A binder for this site on a VOC family protein from Streptococcus suis has to cover a chemically mixed surface. Flexible methionines on and beside a short helix adjoin a sheet where hydrophobic side chains alternate with polar ones, and any polar group that is buried gives up its contact with water. The binder is a 93-residue miniprotein. All structures, and all verdicts on whether an edit helps, harms or spares binding, come from computation rather than measurement.

Target sequence: MRLTTGIMFNGQTEAAFSLYKEVFQTEFVSPIVRMKAMMPELDGTPEGERVLYVAINIGDHQLKGNDSPDVPKDLRQHPQAYSLFVEVDSEAEGQRIFNALSEKGQVVYPLEVQPWGDYYGHLVDQFGIKWDIKIN

Starting binder sequence: RDFFLSYFNGKYFAVYEDEDDGKAFVFAFESEEDMREFIREFDELEDFEGDESVLEFGGKKTYAYRFEDDGNVFVYSFDTREALEEFIRRRNQ

Predicted complex (target, then binder):
């Protein structure tokens, strides 16, 4: 049994996953699958450019994404009760990742040694996704 | 076998990702029932003679068309050969 994560956006999946691919220094597992490939009548429209499927590997975990009309267009106005928790062994990499994800977003707990002893930060990225970064 | 399942605009999709080859296999169905029968009986992608094949799921024959685009593989299934042929004509337009 293995857990993976699927994130749905309403039109922002490519932008979000392009950022995550760069930040986590990874690759798309396969070329982005767009709606127009399966629905040729959408070619030349914004709907045709929406993502049907994308995936990246972050360490041993696979992060998947797609665009769905059934989710809010602006996830920043619809806070989620969960976050993506990333443990990083390098202080320099943890700081780089935290700063890159928080750009145009919101820092909730700055990345620093917290009162309970963890080297930890919590942020909401520009797409409304919550991240926890812990330096081991 | 793990599939990423999606629905858009009256169509059902099942995605299988082959990480070794860096490609996705995307299967499209006109109904949820056909998608569920496919997933239940799917063992591995069968070889096609050319771009077309006849597949059987739950004792039901379907007409499948396979094509590649942008490095991914797409497989459409239809209840009738006529629907398959209409799709091919529209795609080649």
């Amino acid at each position: 049994m293995r857990l993976t994560t699927g994130i749905m956006f309403n039109g922002q999946t490519e932008a979000a996953f392009s950022l995550y691919k760069e930040v986590f220094q990874t690759e798309f597992v396969s070329p982005i699958v767009r709606m127009k490939a399966m629905m040729p009548e959408l070619d030349g429209t914004p709907e045709g450019e929406r993502v049907l499927y994308v995936a990246i590997n972050i360490g041993d975990h696979q992060l998947k994404g797609n665009d769905s009309p059934d989710v809010p267009k602006d996830l920043r106005q619809h806070p989620q009760a969960y976050s993506l928790f990333v443990e990083v062994d390098s202080e320099a990499e943890g700081q780089r990742i935290f700063n890159a994800l928080s750009e145009k977003g919101q820092v909730v707990y700055p990345l620093e040694v917290q009162p309970w002893g963890d080297y930890y930060g919590h942020l909401v990225d520009q797409f409304g996704i919550k991240w926890d970064i812990k330096i081991n | 076998r793990d599939f990423f399942l999606s629905y858009f605009n009256g169509k059902y999709f099942a995605v299988y990702e082959d990480e070794d080859d860096g490609k996705a296999f995307v299967f499209a169905f006109e109904s949820e029932e056909d998608m569920r029968e496919f997933i239940r009986e799917f063992d591995e992608l069968e070889d096609f003679e050319g771009d077309e094949s006849v597949l059987e799921f739950g004792g039901k024959k379907t007409y499948a068309y396979r094509f590649e685009d942008d490095g991914n593989v797409f497989v459409y299934s239809f209840d009738t050969r006529e629907a398959l042929e209409e799709f091919i004509r529209r795609r080649n337009q």

Edits always refer to the binder, and each variant is built on and compared with the running best, initially the starting design.

## Variant 1

In p.Phe4Tyr+p.Glu17Lys, the original Phe4 rests against target Tyr53, Lys64 and Asn66, while Glu17 touches target Val29 and hydrogen-bonds to Ser30, Tyr53 and Gln62. The modelled interface deteriorates. Tyr4 adds a hydrogen bond to target Asn66, but Lys17 makes none, and binder Glu19 loses its hold on the target. Replacing a hydrogen-bond acceptor with a cation near target Lys64 is a plausible cause, though the edits are not separated.

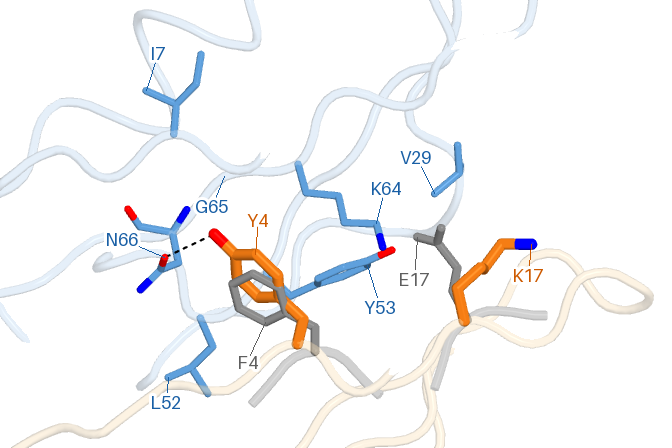
Close-up of p.Phe4Tyr+p.Glu17Lys near target Val29, Tyr53, Lys64 and Asn66, with old side chains gray, new ones orange and target residues blue. Throughout, dashed lines are the polar contacts of just the one model drawn; the text follows the consensus of the predictions, so the two can differ.

## Variant 2

The edits are p.Phe8Ile+p.Asn9Lys+p.Lys23Tyr+p.Phe74Ala. Phe8 contacts target Met35 and Met39, Asn9 meets Met39, Lys23 grazes the Val29–Pro31 loop, and Phe74 covers Val33, Ala37 and Met38. By the model, this variant is less likely to bind. It cannot be placed reliably on the target, perhaps because aromatic cover is withdrawn from both sides of the methionine patch.

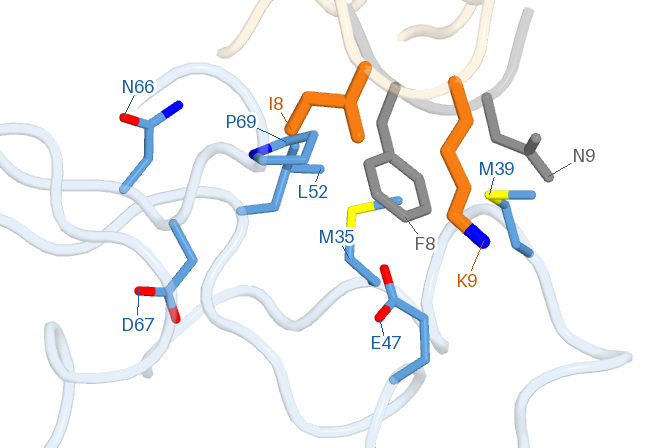
Close-up of p.Phe8Ile+p.Asn9Lys with target Met35, Met39, Glu47 and Pro69.

## Variant 3

Here p.Phe13Leu+p.Glu17Met replaces a ring lying on target Met38 and Leu52, along with the glutamate bonded to target Ser30, Tyr53 and Gln62. The result is a poorer modelled interface. Leu13 keeps the same partners, whereas Met17 stays in contact but forms no hydrogen bonds. That loss is the likelier explanation, although the smaller side chain at 13 may contribute.

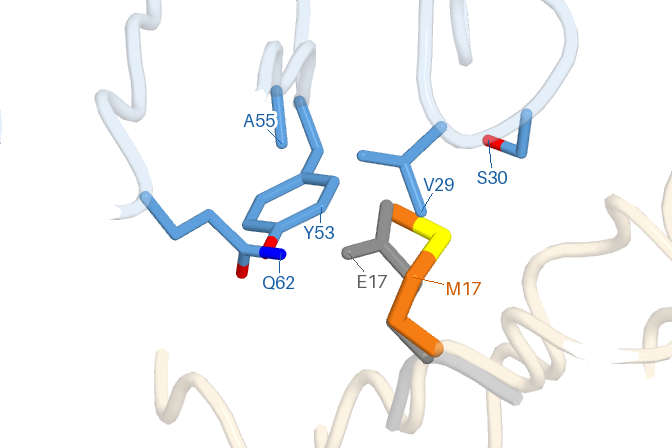
Close-up of p.Glu17Met with target Val29, Ser30, Tyr53 and Gln62.

## Variant 4

The pair p.Phe13Tyr+p.Val15Ala alters the binder's second strand, where Phe13 meets target Met38 and Leu52 and Val15 meets target Tyr53. Predicted binding declines. Tyr13 retains only Met38, and Ala15 has no lasting contact. Thinner hydrophobic packing over the target sheet probably outweighs a new contact between binder Asp69 and target Ala37.

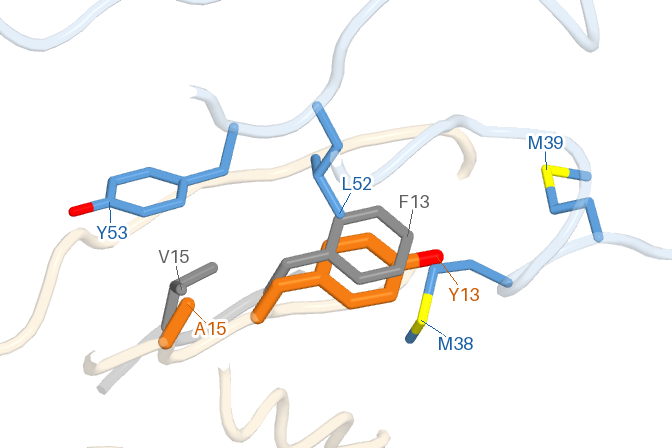
Close-up of p.Phe13Tyr+p.Val15Ala with target Met38, Leu52 and Tyr53.

## Variant 5

The single edit p.Glu17Ile removes the carboxylate that bonds to target Ser30, Tyr53 and Gln62. The modelled interface deteriorates sharply, and no dependable binding arrangement emerges. A branched hydrocarbon cannot satisfy these polar groups, which suggests that hydrogen bonding at 17 helps position the binder.

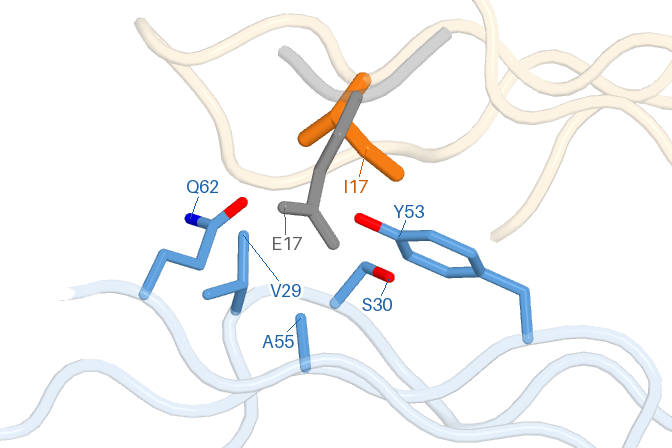
Close-up of p.Glu17Ile with target Val29, Ser30, Tyr53 and Gln62.

## Variant 6

With p.Phe8Tyr, a hydroxyl is added to the ring that lies against target Met35 and Met39. The modelled interface improves, and this becomes the running best. Tyr8 keeps both methionines, reaches target Pro69 and hydrogen-bonds to target Glu47, while binder Ala28 and Phe67 now meet target Met38. Tyrosine appears to suit a spot where a hydrophobic patch ends at a carboxylate.

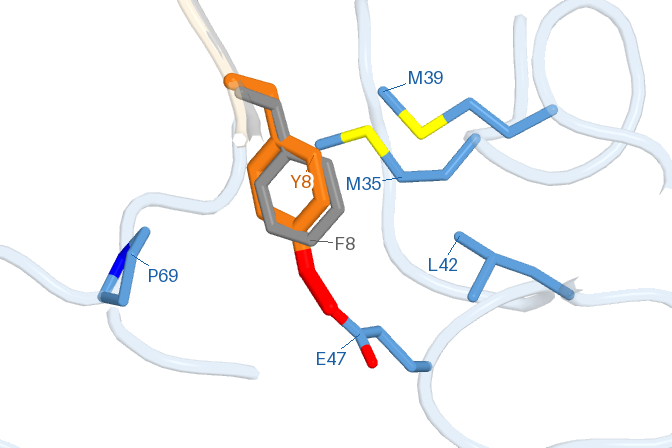
Close-up of p.Phe8Tyr with target Met35, Met39, Glu47 and Pro69.

## Variant 7

In p.Glu19Tyr+p.Phe74Tyr, the outgoing Glu19 touches target Val29 and bonds to Gln62, and Phe74 spans target Val33, Ala37 and Met38. The variant is less likely to bind, by the model, and is set aside. Tyr19 only skims the surface, Tyr74 loses Val33, and binder Ala28 and Phe67 leave Met38. Binder Tyr76 gains bonds to the target backbone, apparently too little to offset these losses.

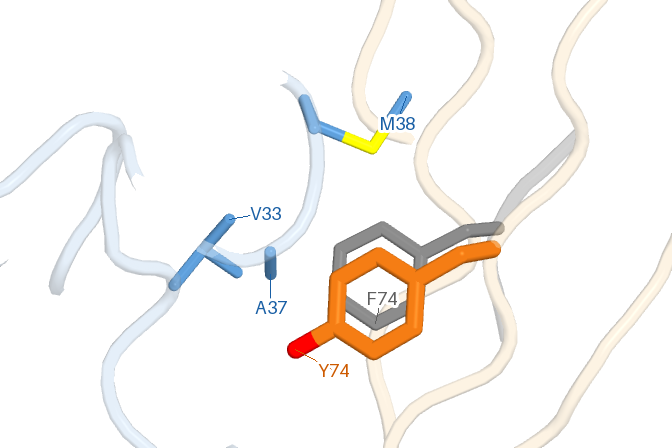
Close-up of p.Phe74Tyr with target Val33, Ala37 and Met38.

## Variant 8

The edit p.Asn72Leu replaces an amide that sits against target Pro31 and hydrogen-bonds to its backbone. Predicted binding falls steeply, with no trustworthy placement of the binder. Leucine is similar in size but cannot donate a hydrogen bond, so the link to the Pro31 carbonyl is probably an anchor.

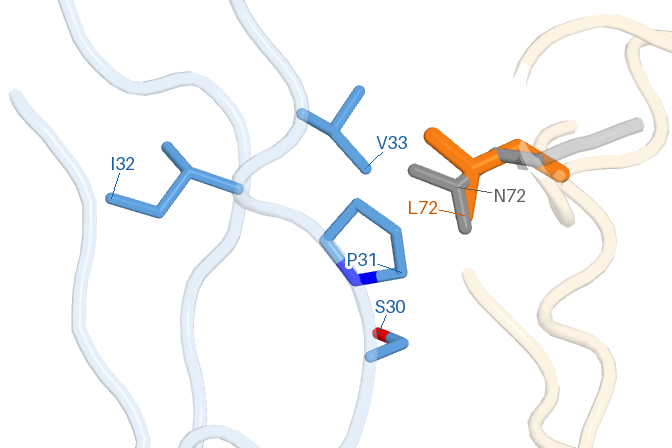
Close-up of p.Asn72Leu with the target segment from Ser30 to Val33.

## Variant 9

Both positions in p.Gly22Lys+p.Val75Phe are marginal, with Gly22 brushing target Val29–Pro31 and Val75 brushing target Met38. The model finds this variant more likely to bind, and both edits join the running best. Lys22 forms a salt bridge with target Glu27, and binder Glu19 gains a bond to target Asn57, though Glu17 loses its bond to target Ser30. The new polar pairings may explain the gain, but Phe75, still peripheral, could act through the binder's fold.

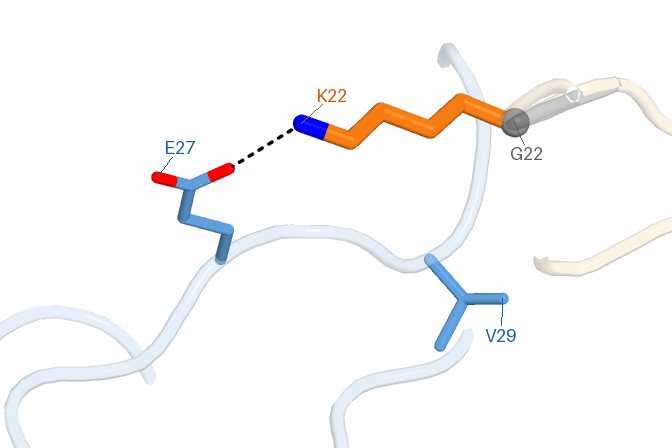
Close-up of p.Gly22Lys with target Glu27 and Val29.

## Variant 10

The set p.Phe4Leu+p.Tyr8Leu+p.Glu19Ala+p.Asn72Thr spans the interface. On the target, Phe4 covers Tyr53, Lys64 and Asn66, Tyr8 bonds to Glu47 beside the methionines, Glu19 bonds to Asn57 and Gln62, and Asn72 holds Pro31. The modelled interface deteriorates severely, leaving the binder without a reliable position. No single edit can be blamed, although changing Asn72 alone was enough for a similar result in variant 8.

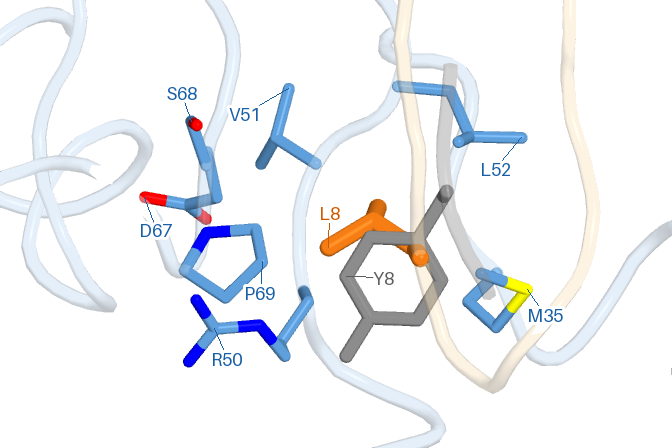
Close-up of p.Tyr8Leu with target Met35, Arg50, Leu52 and Pro69.

## Variant 11

The edits are p.Ser6Lys+p.Glu17Asn+p.Glu19Asp+p.Phe27Tyr. Ser6 and Phe27 scarcely reach the target, Glu17 bonds to target Tyr53 and Gln62, and Glu19 to Asn57 and Gln62. The modelled interface holds about level, and the running best stands. Asn17 bonds to target Ser30 and Tyr53, while Asp19 loses steady contact. Lys6 bonds to target Asn66 and the Asp67 backbone, and binder Lys11 pairs with target Glu41. Gains may be cancelling losses, but the result suggests that position 17 needs suitable hydrogen bonding more than a negative charge.

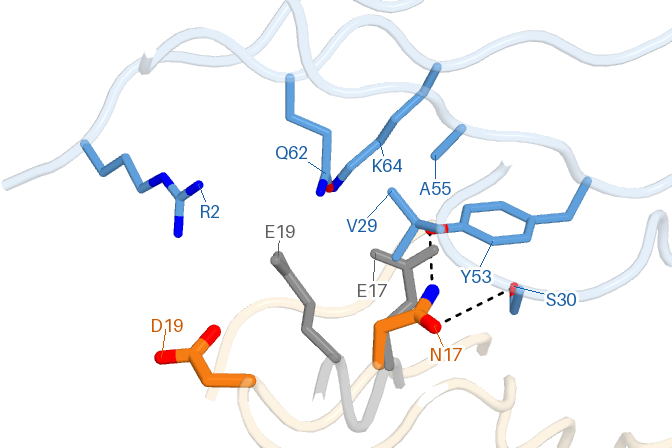
Close-up of p.Glu17Asn+p.Glu19Asp with target Val29, Ser30, Tyr53 and Gln62.

## Variant 12

Conservative exchanges make up p.Phe4Tyr+p.Lys11Arg+p.Asp70Glu+p.Phe75Tyr. Phe4 lies on target Tyr53, Lys64 and Asn66, Lys11 lies on Met39, and Asp70 and Phe75 are at the fringe. By the model, binding becomes less likely. Tyr4 bonds to target Asn66, and Arg11 to target Glu41 and the Met38 backbone. However, binder Ala28 and Phe67 leave Met38, and Glu17 trades target Gln62 for Ser30. The added polar contacts may not repay the looser packing.

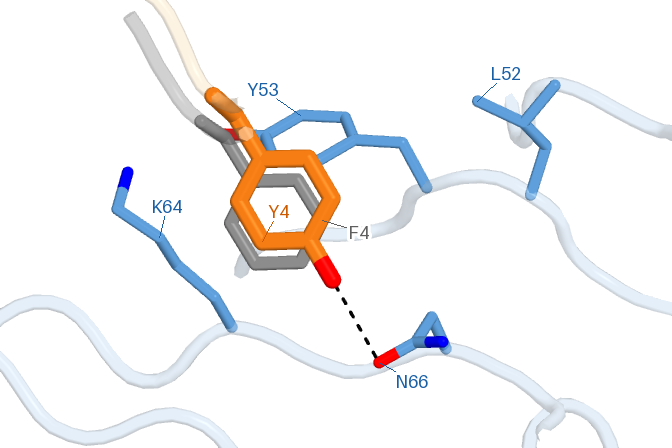
Close-up of p.Phe4Tyr with target Tyr53, Lys64 and Asn66.

## Variant 13

In p.Ala28Gly+p.Asp69Val+p.Tyr76Ala+p.Arg90Val, Ala28 and Tyr76 start against target Met38, Asp69 grazes Ala37, and Arg90 touches Pro40 and forms a salt bridge with Glu41. The modelled interface improves, and all four edits are carried forward. Ala76 still meets target Met38, and Val90 rests on Pro40 and Glu41 without the salt bridge. Binder Phe87 now reaches target Met38, Val26 reaches Leu52, and Tyr8 reaches Arg50. Smaller side chains may let the target helix settle more closely, though no edit can be credited individually.

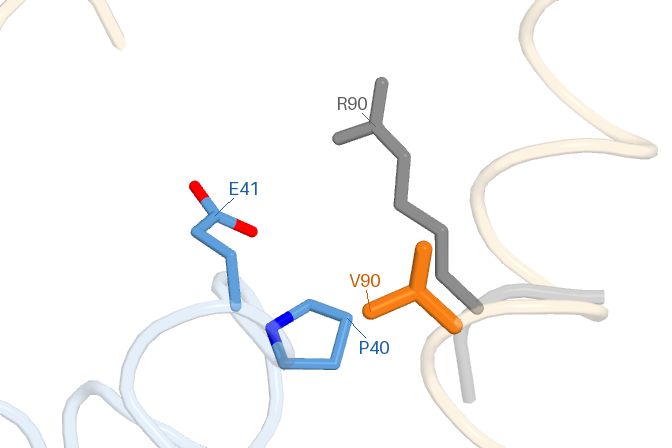
Close-up of p.Arg90Val with target Pro40 and Glu41.

## Variant 14

The combination p.Phe4Asn+p.Lys22Leu+p.Ala24Thr+p.Phe75Ile removes the ring on target Tyr53, Lys64 and Asn66 and changes residues that, by now, only skirt the target. Predicted binding is essentially unchanged, so the edits are not kept. Asn4 retains only Tyr53, Leu22 makes no steady contact, and binder Glu19 loses target Val29 and Gln62. Thr24 may compensate by bonding to target Ser30 and touching Tyr53.

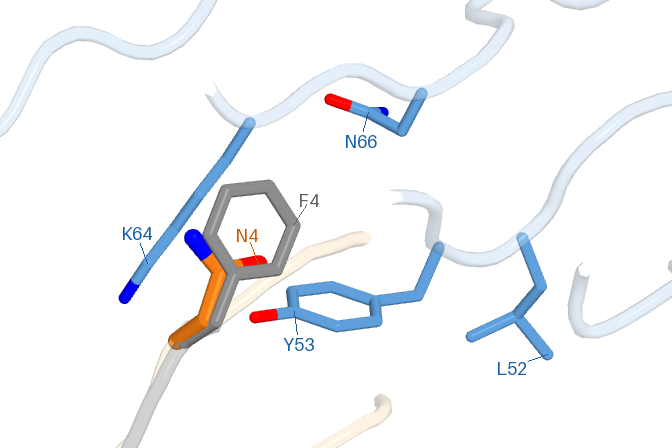
Close-up of p.Phe4Asn with target Tyr53, Lys64 and Asn66.

## Variant 15

The edits p.Tyr8Leu+p.Phe13Arg+p.Ala76Asn+p.Phe87Glu surround the target's methionines. Tyr8 covers target Met35 and Met39 and bonds to Glu47 and Arg50, while Phe13, Ala76 and Phe87 all touch Met38. The variant is far less likely to bind, by the model. Leu8 loses Met39 and the hydrogen bonds, Arg13 puts a charge against target Met35, Met38 and Leu52, and Glu87 disengages. Asn76 bonds to the Met38 backbone, but this probably cannot pay for the lost aromatic cover and the charge in a hydrophobic setting.

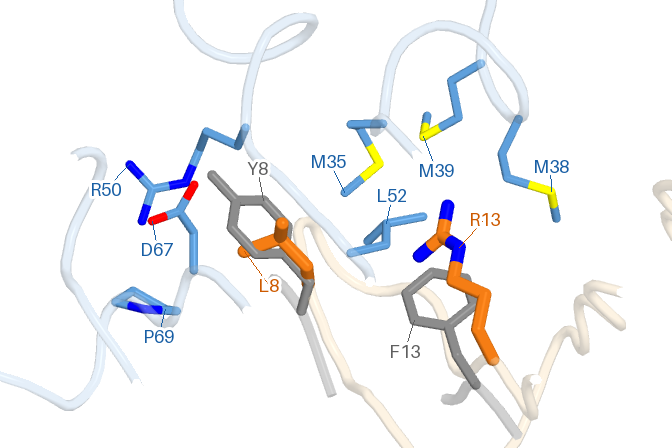
Close-up of p.Tyr8Leu+p.Phe13Arg with target Met35, Met38, Met39, Arg50 and Leu52.

## Variant 16

In p.Leu5Val+p.Lys23Arg, Leu5 has no persistent target contact and Lys23 only grazes target Ser30. The modelled interface is much the same, and the running best is retained. Val5 stays clear of the target and Arg23 remains marginal, as might be expected of mild edits outside the main contact area.

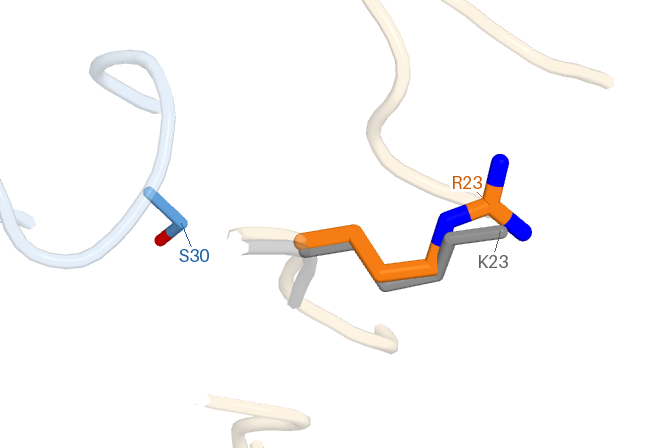
Close-up of p.Lys23Arg with target Ser30.

## The resulting design

The overall best is variant 13, which carries p.Phe8Tyr+p.Gly22Lys+p.Ala28Gly+p.Asp69Val+p.Val75Phe+p.Tyr76Ala+p.Arg90Val. Its interface is predicted with confidence and is far better, by the model, than that of the starting design.

Final binder sequence: RDFFLSYYNGKYFAVYEDEDDKKAFVFGFESEEDMREFIREFDELEDFEGDESVLEFGGKKTYAYRFEVDGNVFFASFDTREALEEFIRVRNQ

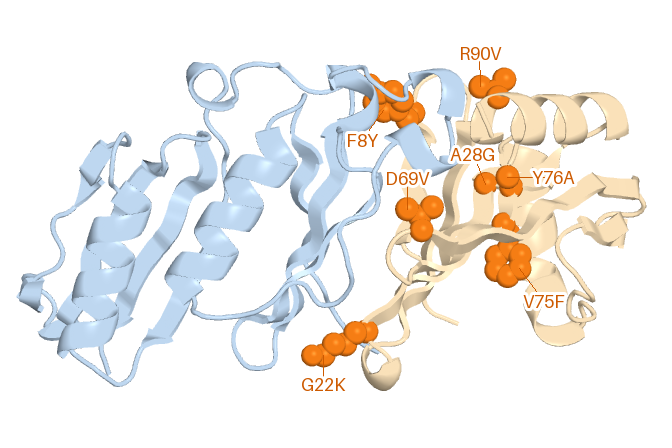
The whole final complex, with the target pale blue, the binder pale orange and side chains that differ from the start as orange spheres.

The predictions favor a hydrophobic cradle for target Met38, formed by binder Phe13, Val26, Phe67, Phe74 and Phe87, with room for a small residue at 76. Next to it, they favor tyrosine at binder position 8, whose ring covers target Met35 and Met39 while its hydroxyl bonds to Glu47 and Arg50. Binder Val15 and Phe4 cover target Tyr53, although Phe4 can be replaced in at least one combination.

The best-supported polar positions are binder Asn72, bonded to the target Pro31 backbone, and position 17. In the final model Glu17 bonds to target Tyr53 and forms a salt bridge with Lys64, and asparagine appears tolerable there alongside other edits. The contacts of binder Glu19 seem more dispensable.

The predictions argue most clearly against nonpolar replacements at binder positions 17 and 72. On the evidence of combined edits, they also disfavor aliphatic residues at 8, charges against target Met38, and extra hydrogen bonds gained at the expense of packing around that methionine.